Antibody Fv substitutions against Paenibacillus YabP

The target was the sporulation protein YabP from Paenibacillus, or possibly one domain of it: MIEPVKGLKQHDVHMRSRKQLELTGVQNVESFDSEEFLLSTELGHLTIRGNHLHIKNLSLENGLLSLEGNVHSLIYLDPGAQGKNKGFLNKLFK

The starting binder was an antibody Fv, numbered sequentially along each of its heavy and light chains: VH: EVTLKESGPALVKPTQTLTLTCTFSGFSLSTKKNNFGWIRQPPGKALEWLANIYSMDFKLYNPSLKNRLTISKDTSKNQVVLTMTNMDPVDTATYYCARLYGGALDVWGQGTMVTVSS VL: DIQMTQSPSSLSASVGDRVTITCLASEDINDRLAWYQQKPGKAPKLLIYAADNLESGVPSRFSGSGSGTDYTLTISSLQPEDFATYYCQQHNISLATFGGGTKVEIK

Predicted starting complex, target first:
């Protein structure tokens, strides 16, 4: 029996002034620097690009990520989609 | 080829502060995929994670040791430094630095044995 | 804090045996599970990351499986060089904890 994803595991993105992002349903921060965040989320692989990006708050227990900086783009890849580290990324979305 | 080497004192007295340095080569500290951790292993016991340091000076500490640990990078020297205060004989262990890649520890230093005794 | 429970703590086996080691996480770790091999006096060596991805240079007799909270390392045909202690580790960015280890000894 497969349990559905519930409550605090839902993936939401709240952005203020393109300078603050608050995300829920974050499974892991796979890599990051000041210009790019690569995230695993309940709804797929998410790439956030920008400038001067940094982690404000992180709680993987609660699936929460808060980051600040100048946000340029958020781009999703659906589960099973191709990426640079294809084998690793595919396994992460089983 | 990526290599890491731990350095620091082999013997520390109780209450003293331990400073360990991890020197690495074969990559740049500025790359987002090269993050670092410190792990220790008391003789005959399991591995225990101590601290990680990531891009943008983001740091994570083992909660049970958080008040005693400080981790930092020195990019000009290709070094990661761990400081552990108020050493006690139970802290006697081999201390490893390792590279984090995707969260896994894919390259390890050889380890440095630190003995804490009077 | 995520606890990693590894079993058994030790086992004895012969060359050629199939060996299975298990790792149980106290919460879902989303397949972010690594396996390490450590020989006496040596640093650990990464074998498997993300539950079932074999690290470069690791023999194909090693495999990982599992999901959620339950993970397994399998050695399909044990070789003399495989006698070592094995550790699991969850490797989410904020939750780097190790299992207690499994010592694999010659019978």
């Amino acid at each position: 029996m497969i349990e559905p994803v519930k409550g605090l595991k839902q993936h939401d993105v709240h952005m203020r002034s393109r300078k603050q992002l608050e995300l829920t349903g974050v499974q892991n921060v796979e890599s990051f620097d000041s210009e790019e965040f690569l995230l695993s989320t309940e709804l797929g692989h998410l790439t956030i690009r920008g400038n001067h990006l940094h982690i404000k708050n992180l709680s993987l227990e609660n699936g929460l990520l808060s980051l600040e900086g100048n946000v340029h783009s958020l781009i999703y890849l659906d589960p099973g989609a191709q990426g640079k580290n294809k084998g690793f990324l595919n396994k992460l979305f089983k | 080829e990526v290599t890491l080497k731990e350095s620091g004192p082999a013997l520390v007295k109780p209450t003293q502060t331990l400073t360990l340095t991890c020197t690495f080569s074969g990559f740049s500290l500025s790359t987002k995929k090269n993050n670092f951790g410190w792990i220790r292993q008391p003789p005959g016991k399991a591995l225990e994670w101590l601290a990680n340091i990531y891009s943008m000076d983001f740091k994570l500490y083992n909660p049970s040791l958080k008040n005693r640990l400080t981790i930092s990078k020195d990019t000009s020297k290709n070094q990661v430094v761990l400081t552990m205060t108020n050493m006690d004989p139970v802290d006697t262990a081999t201390y490893y630095c390792a590279r984090l890649y995707g969260g896994a520890l894919d390259v390890w230093g050889q380890g440095t044995m630190v003995t804490v005794s009077s | 804090d995520i606890q990693m429970t590894q079993s058994p703590s030790s086992l004895s086996a012969s060359v050629g045996d199939r060996v299975t080691i298990t790792c149980l996480a106290s919460e879902d770790i989303n397949d972010r599970l690594a396996w390490y091999q450590q020989k006496p006096g040596k640093a650990p060596k990464l074998l498997i990351y993300a539950a079932d991805n074999l690290e470069s240079g690791v023999p194909s007799r090693f495999s990982g499986s599992g999901s959620g909270t339950d993970y397994t390392l399998t050695i399909s045909s044990l070789q003399p060089e495989d006698f070592a202690t094995y550790y699991c580790q969850q490797h989410n960015i904020s939750l780097a904890t190790f299992g207690g280890g499994t010592k694999v000894e010659i019978k």

The site lay on target strands and loops, with a hydrophobic patch (V29, F32, I55, L58, L60) beside the acidic E30, D33 and E36. Every structure and binding outcome here was computed, with nothing measured. The starting Fv was the running best until a variant beat it.

Trial 1 made heavy M56D + light N92L + light S94M. The methionine had touched target S34, the asparagine N28 and L60, and the serine L60. Think of this set as a large predicted downgrade to binding. No reliable pose emerged, but the new aspartate may have been repelled by target D33.

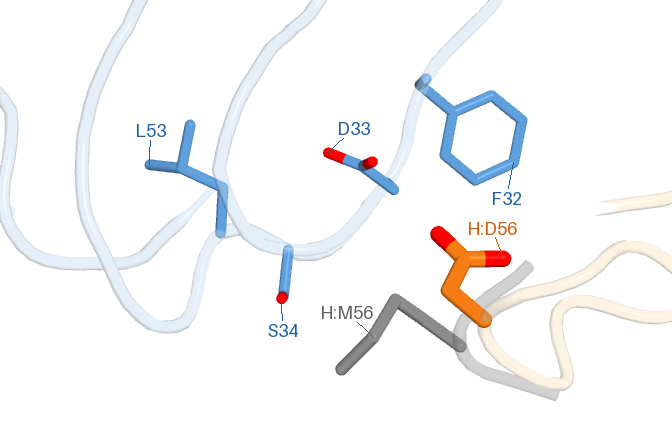
Heavy M56D overlaid on the earlier pose, with the old side chain gray, the new one orange, and target F32, D33, S34 and L53 blue. Each close-up shows one of several predicted models, with close polar atoms joined by dashes; only those that persist from model to model count as bonds in the text.

Trial 2 made heavy F58W + light Y49L + light N53H. Only the phenylalanine had held steady contacts, against target F32, I55 and L58. Set against the running best, the variant's predicted binding was far inferior. Its placement was uncertain; tryptophan may have been too bulky for that patch.

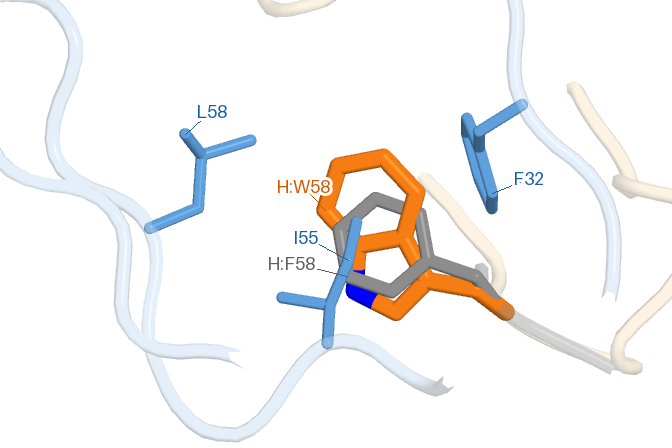
Heavy F58W with target F32, I55 and L58.

Trial 3 made heavy K32H + light D31Y. The lysine had lain against target D33 and formed a salt bridge with E36, while the aspartate had no steady partner. Note on this pair: it greatly weakened predicted affinity. New contacts could not be assigned, but mostly neutral histidine probably gave up the salt bridge.

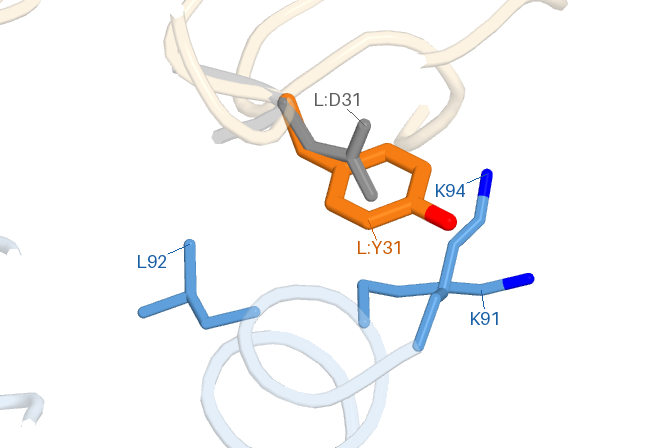
Light D31Y overlaid on the earlier pose, with target K91, L92 and K94.

Trial 4 made heavy K32H + heavy M56N + light N53Q. The heavy residues had met target D33, E36 and S34, and the light one had no regular contact. Next to the running best, the variant was predicted to bind far worse. The pose was unresolved, with lost positive charge again a plausible cause.

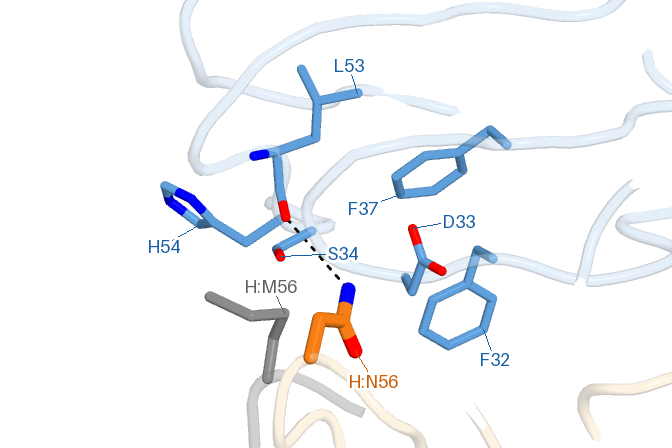
Heavy M56N with target D33, S34 and H54.

Trial 5 made light R32Y + light A96S. The arginine, in CDR-L1, had formed a salt bridge with target E30 and a hydrogen bond to S40; the alanine had no lasting contact. Think of this pair as a major downgrade to modelled binding. No dependable pose resulted, perhaps because tyrosine could not replace the charge facing target E30.

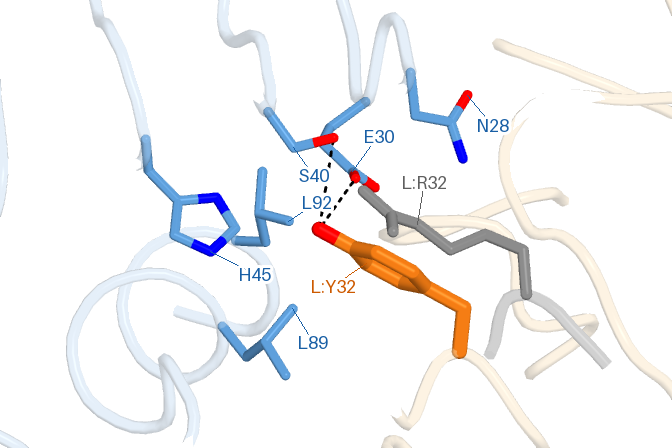
Light R32Y with target N28, E30 and S40.

Trial 6 made heavy Y54F + heavy S55M + light R32D. The tyrosine had rested on target F32, the serine had hydrogen-bonded to that residue's backbone, and the arginine had paired with E30. Compared with the running best, computed binding was far inferior. The geometry was unsettled, but an aspartate facing target E30 would likely be repelled.

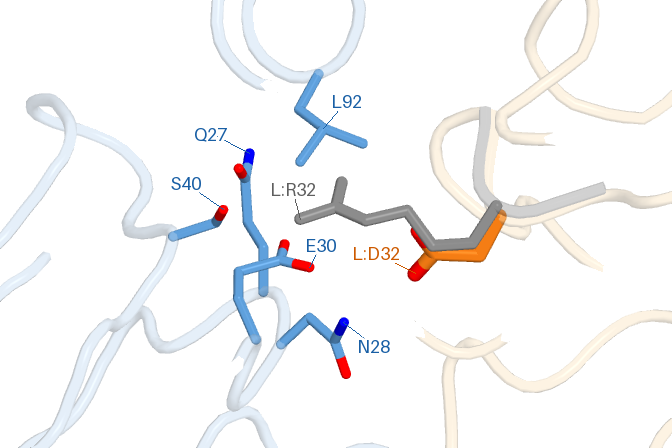
Light R32D overlaid on the earlier pose, with target E30 and S40.

Trial 7 made light D52W + light N92T + light I93A. The aspartate had no steady partner, and the asparagine had touched target N28 and L60. The isoleucine had nestled against target V29, F32 and L60, its backbone hydrogen-bonded to N28. Note on this set: it sharply weakened predicted affinity. No trustworthy pose emerged; alanine probably left the hydrophobic patch poorly covered.

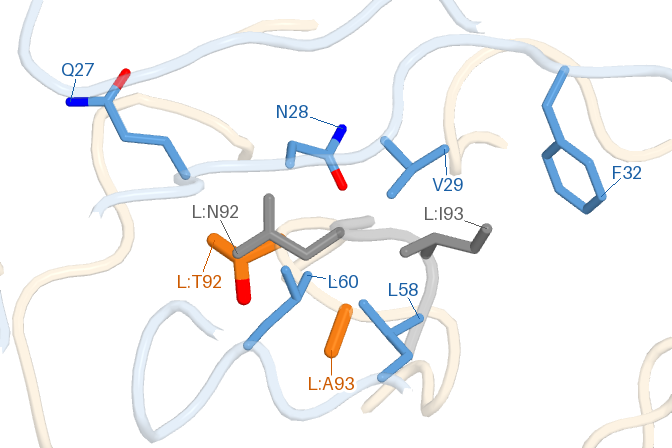
Light I93A + light N92T overlaid on the earlier pose, with target N28, V29, F32 and L60.

Trial 8 made heavy Y54A + heavy F58A. Both CDR-H2 rings had contacted target F32, with the phenylalanine also reaching I55 and L58. Next to the running best, the variant was expected to bind much worse. It could not be placed reliably. Lost aromatic packing was the likely cause, though neither ring was tested alone.

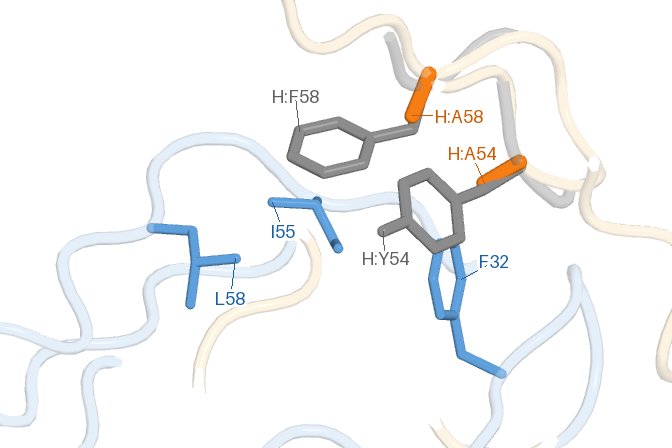
Heavy Y54A + heavy F58A overlaid on the earlier pose, with target F32, I55 and L58.

Trial 9 made heavy K32R + heavy S55F. Both old residues had touched target D33, the lysine also pairing with E36 and the serine bonding to the F32 backbone. Think of this pair as a steep predicted downgrade to binding. The new contacts were unclear. Since arginine kept the charge, suspicion leaned toward the lost serine hydroxyl, without proof.

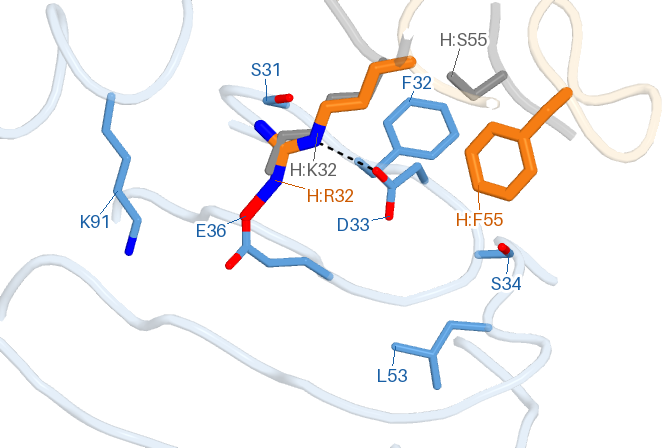
Heavy K32R + heavy S55F with target F32, D33 and E36.

Trial 10 made light R32Y + light H91Y. The arginine had engaged target E30 and S40, while the histidine had no consistent contact. Set against the running best, modelled binding was markedly inferior. The pose was doubtful, and the lost salt bridge offered an explanation shared with trial 5.

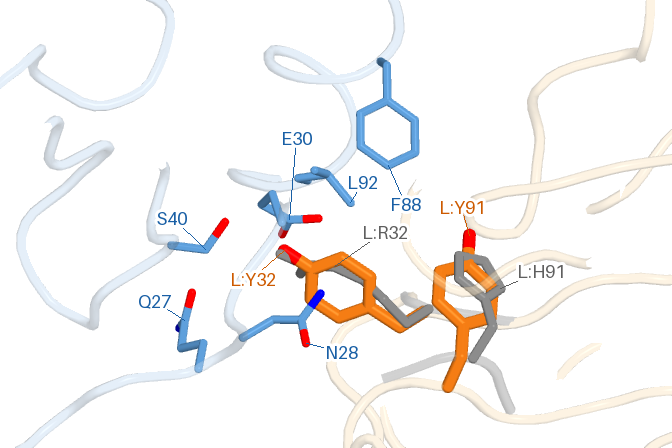
Light R32Y + light H91Y overlaid on the earlier pose, with target N28, E30 and S40.

Trial 11 made light D31H + light R32V + light S94N. The aspartate had lacked a steady partner, the arginine had held target E30 and S40, and the serine had touched L60. Note on this set: it greatly weakened computed affinity. No clear pose formed; valine presumably lacked the reach and charge to engage target E30.

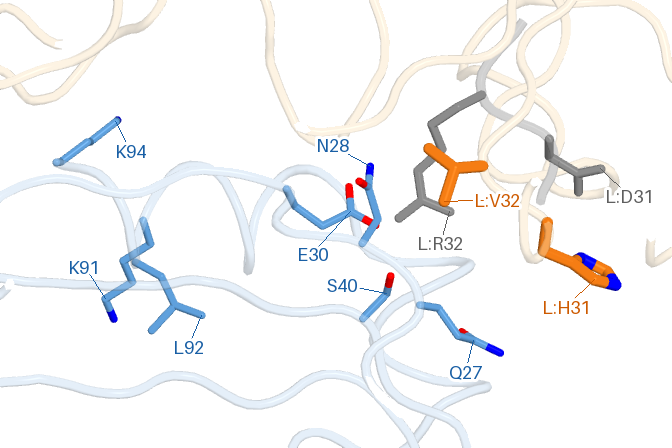
Light R32V + light D31H with target E30, S40 and K91.

Trial 12 made light R32N + light S94I, where the arginine had met target E30 and S40 and the serine L60. Next to the running best, the variant was predicted to bind far worse. Its contacts remained uncertain, but the result suggested that a neutral polar group could not stand in for arginine.

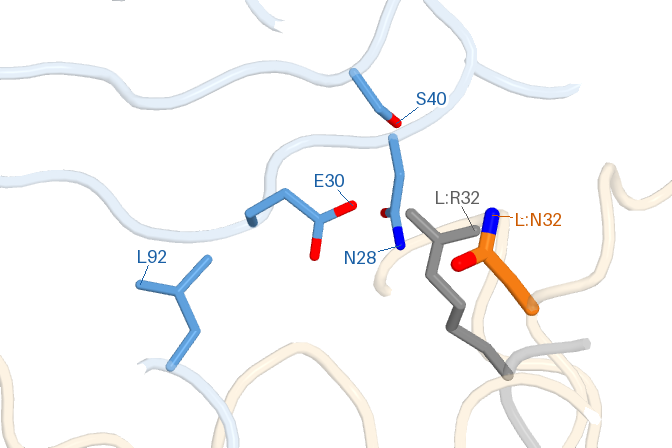
Light R32N with target N28, E30 and S40.

Trial 13 made light R32W + light N92L + light S94L. Between them, the old polar residues had contacted target E30, S40, N28 and L60. Think of this set as a large downgrade to expected binding. No credible pose appeared, and added hydrophobic bulk apparently did not compensate for the lost polar interactions.

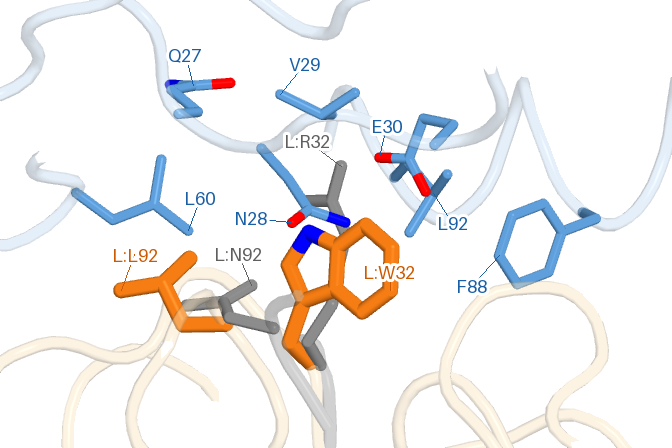
Light R32W + light N92L overlaid on the earlier pose, with target N28, E30 and L60.

Trial 14 made heavy S55F + light N30Q. The serine had bonded to the target F32 backbone and touched D33, and the asparagine had leaned on Q27. Against the running best, predicted binding was far inferior. Placement was unreliable. As in trials 6 and 9, a larger replacement for heavy S55 may have crowded the target backbone while losing the hydrogen bond.

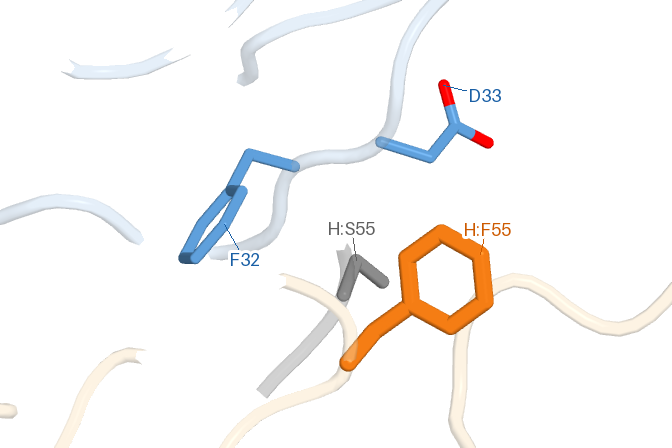
Heavy S55F with target F32 and D33.

Trial 15 made heavy K32Y + heavy M56H. The lysine had engaged target D33 and E36, and the methionine S34. Note on this pair: it severely weakened modelled affinity. Without a dependable pose, lost charge pairing and altered packing both remained possible causes.

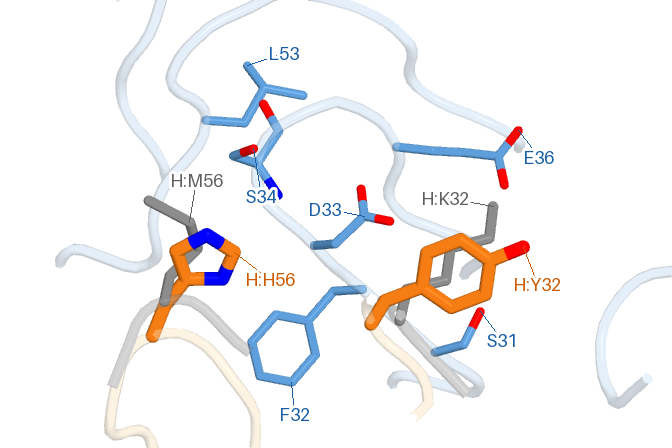
Heavy K32Y + heavy M56H with target D33, S34 and E36.

Trial 16 made heavy K33R + light D31S. Neither old residue had touched the target consistently. Next to the running best, the variant was predicted to bind better, and both substitutions were carried forward. Heavy R33, in CDR-H1, lay along target S31, F32 and D33, hydrogen-bonded to S31, and formed salt bridges with D33 and E36. Light S31 found no steady partner, while heavy M56 gained contact with target H54. Arginine's broad guanidinium group may have spanned the acidic residues better than lysine could, although the substitutions were not tested separately.

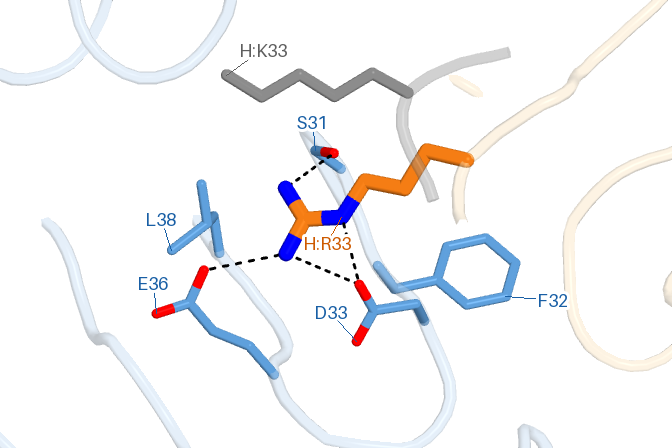
Heavy K33R, with the old binder overlaid on the new pose, beside target S31, F32, D33 and E36.

Trial 17 added heavy L60A + heavy G103N + light S94E to that design. Neither heavy residue had held a steady contact, and the serine had only grazed target L60. Think of this set as a predicted upgrade to binding; it became the running best. Heavy N103, in CDR-H3, hydrogen-bonded to target E30, while heavy A60 had no regular partner. Light E94 lay against target L58 and L60 and hydrogen-bonded to the latter's backbone. Light R32 gained packing with target N28 but lost its bond to S40, light N92 traded a hydrogen bond to target N28 for packing with L60, and heavy M56 left target H54. The new hydrogen bonds plausibly outweighed the losses, though no substitution could be credited alone. Earlier replacements of light S94 had always accompanied other interface changes, so they had not shown that serine was needed.

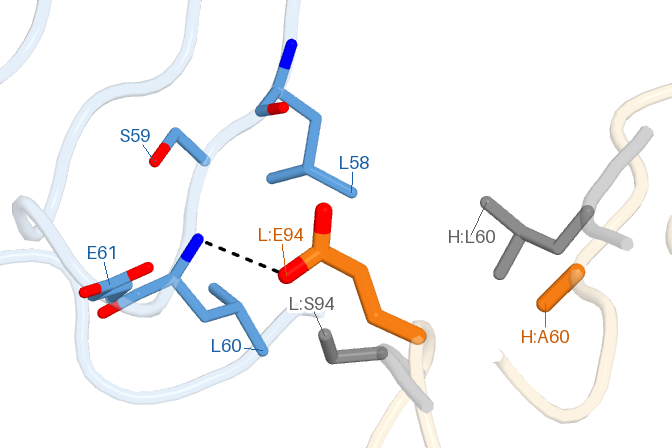
Light S94E + heavy L60A with target L58, S59, L60 and E61.

The overall best carried heavy K33R + heavy L60A + heavy G103N + light D31S + light S94E: VH: EVTLKESGPALVKPTQTLTLTCTFSGFSLSTKRNNFGWIRQPPGKALEWLANIYSMDFKAYNPSLKNRLTISKDTSKNQVVLTMTNMDPVDTATYYCARLYGNALDVWGQGTMVTVSS VL: DIQMTQSPSSLSASVGDRVTITCLASEDINSRLAWYQQKPGKAPKLLIYAADNLESGVPSRFSGSGSGTDYTLTISSLQPEDFATYYCQQHNIELATFGGGTKVEIK

Its predicted binding was far better than that of the start, with moderate confidence in the interface. The model also engaged the end of the target chain: heavy Y101 touched target F93 and K94 and bonded to the K94 backbone. Heavy D106 and light E55 formed salt bridges with that lysine, although the like-charged heavy R99 sat close by. The contacts of heavy R33 were not seen in this final interface, leaving its role uncertain.

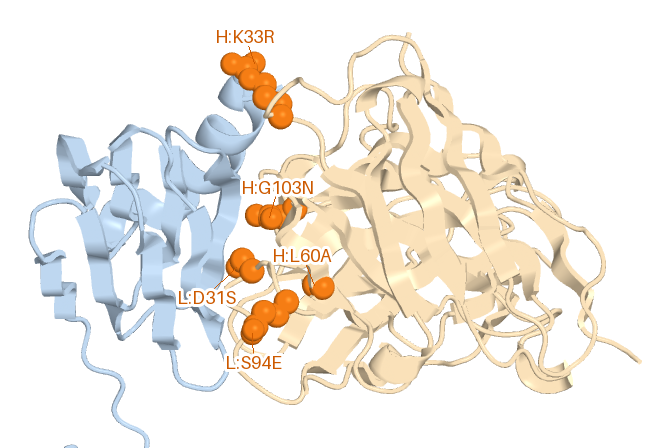
The final complex, with the target pale blue, the binder pale orange and side chains changed from the start as orange spheres.

The predictions favored a hydrophobic center, with aromatic heavy Y54 and F58 and aliphatic light I93 covering the patch around target F32. Beside it, they favored positive side chains facing the target's acids: light R32 at E30, heavy K32 near D33, E35 and E36, and possibly heavy R33. They also favored hydrogen-bonding groups, with small heavy S55 at the target F32 backbone, heavy N103 at target E30, and light E94 at the target L60 backbone. They argued against replacing light R32 or heavy K32, enlarging heavy S55, trimming the hydrophobic center or making heavy M56 polar, although every such warning came from substitutions made in combination.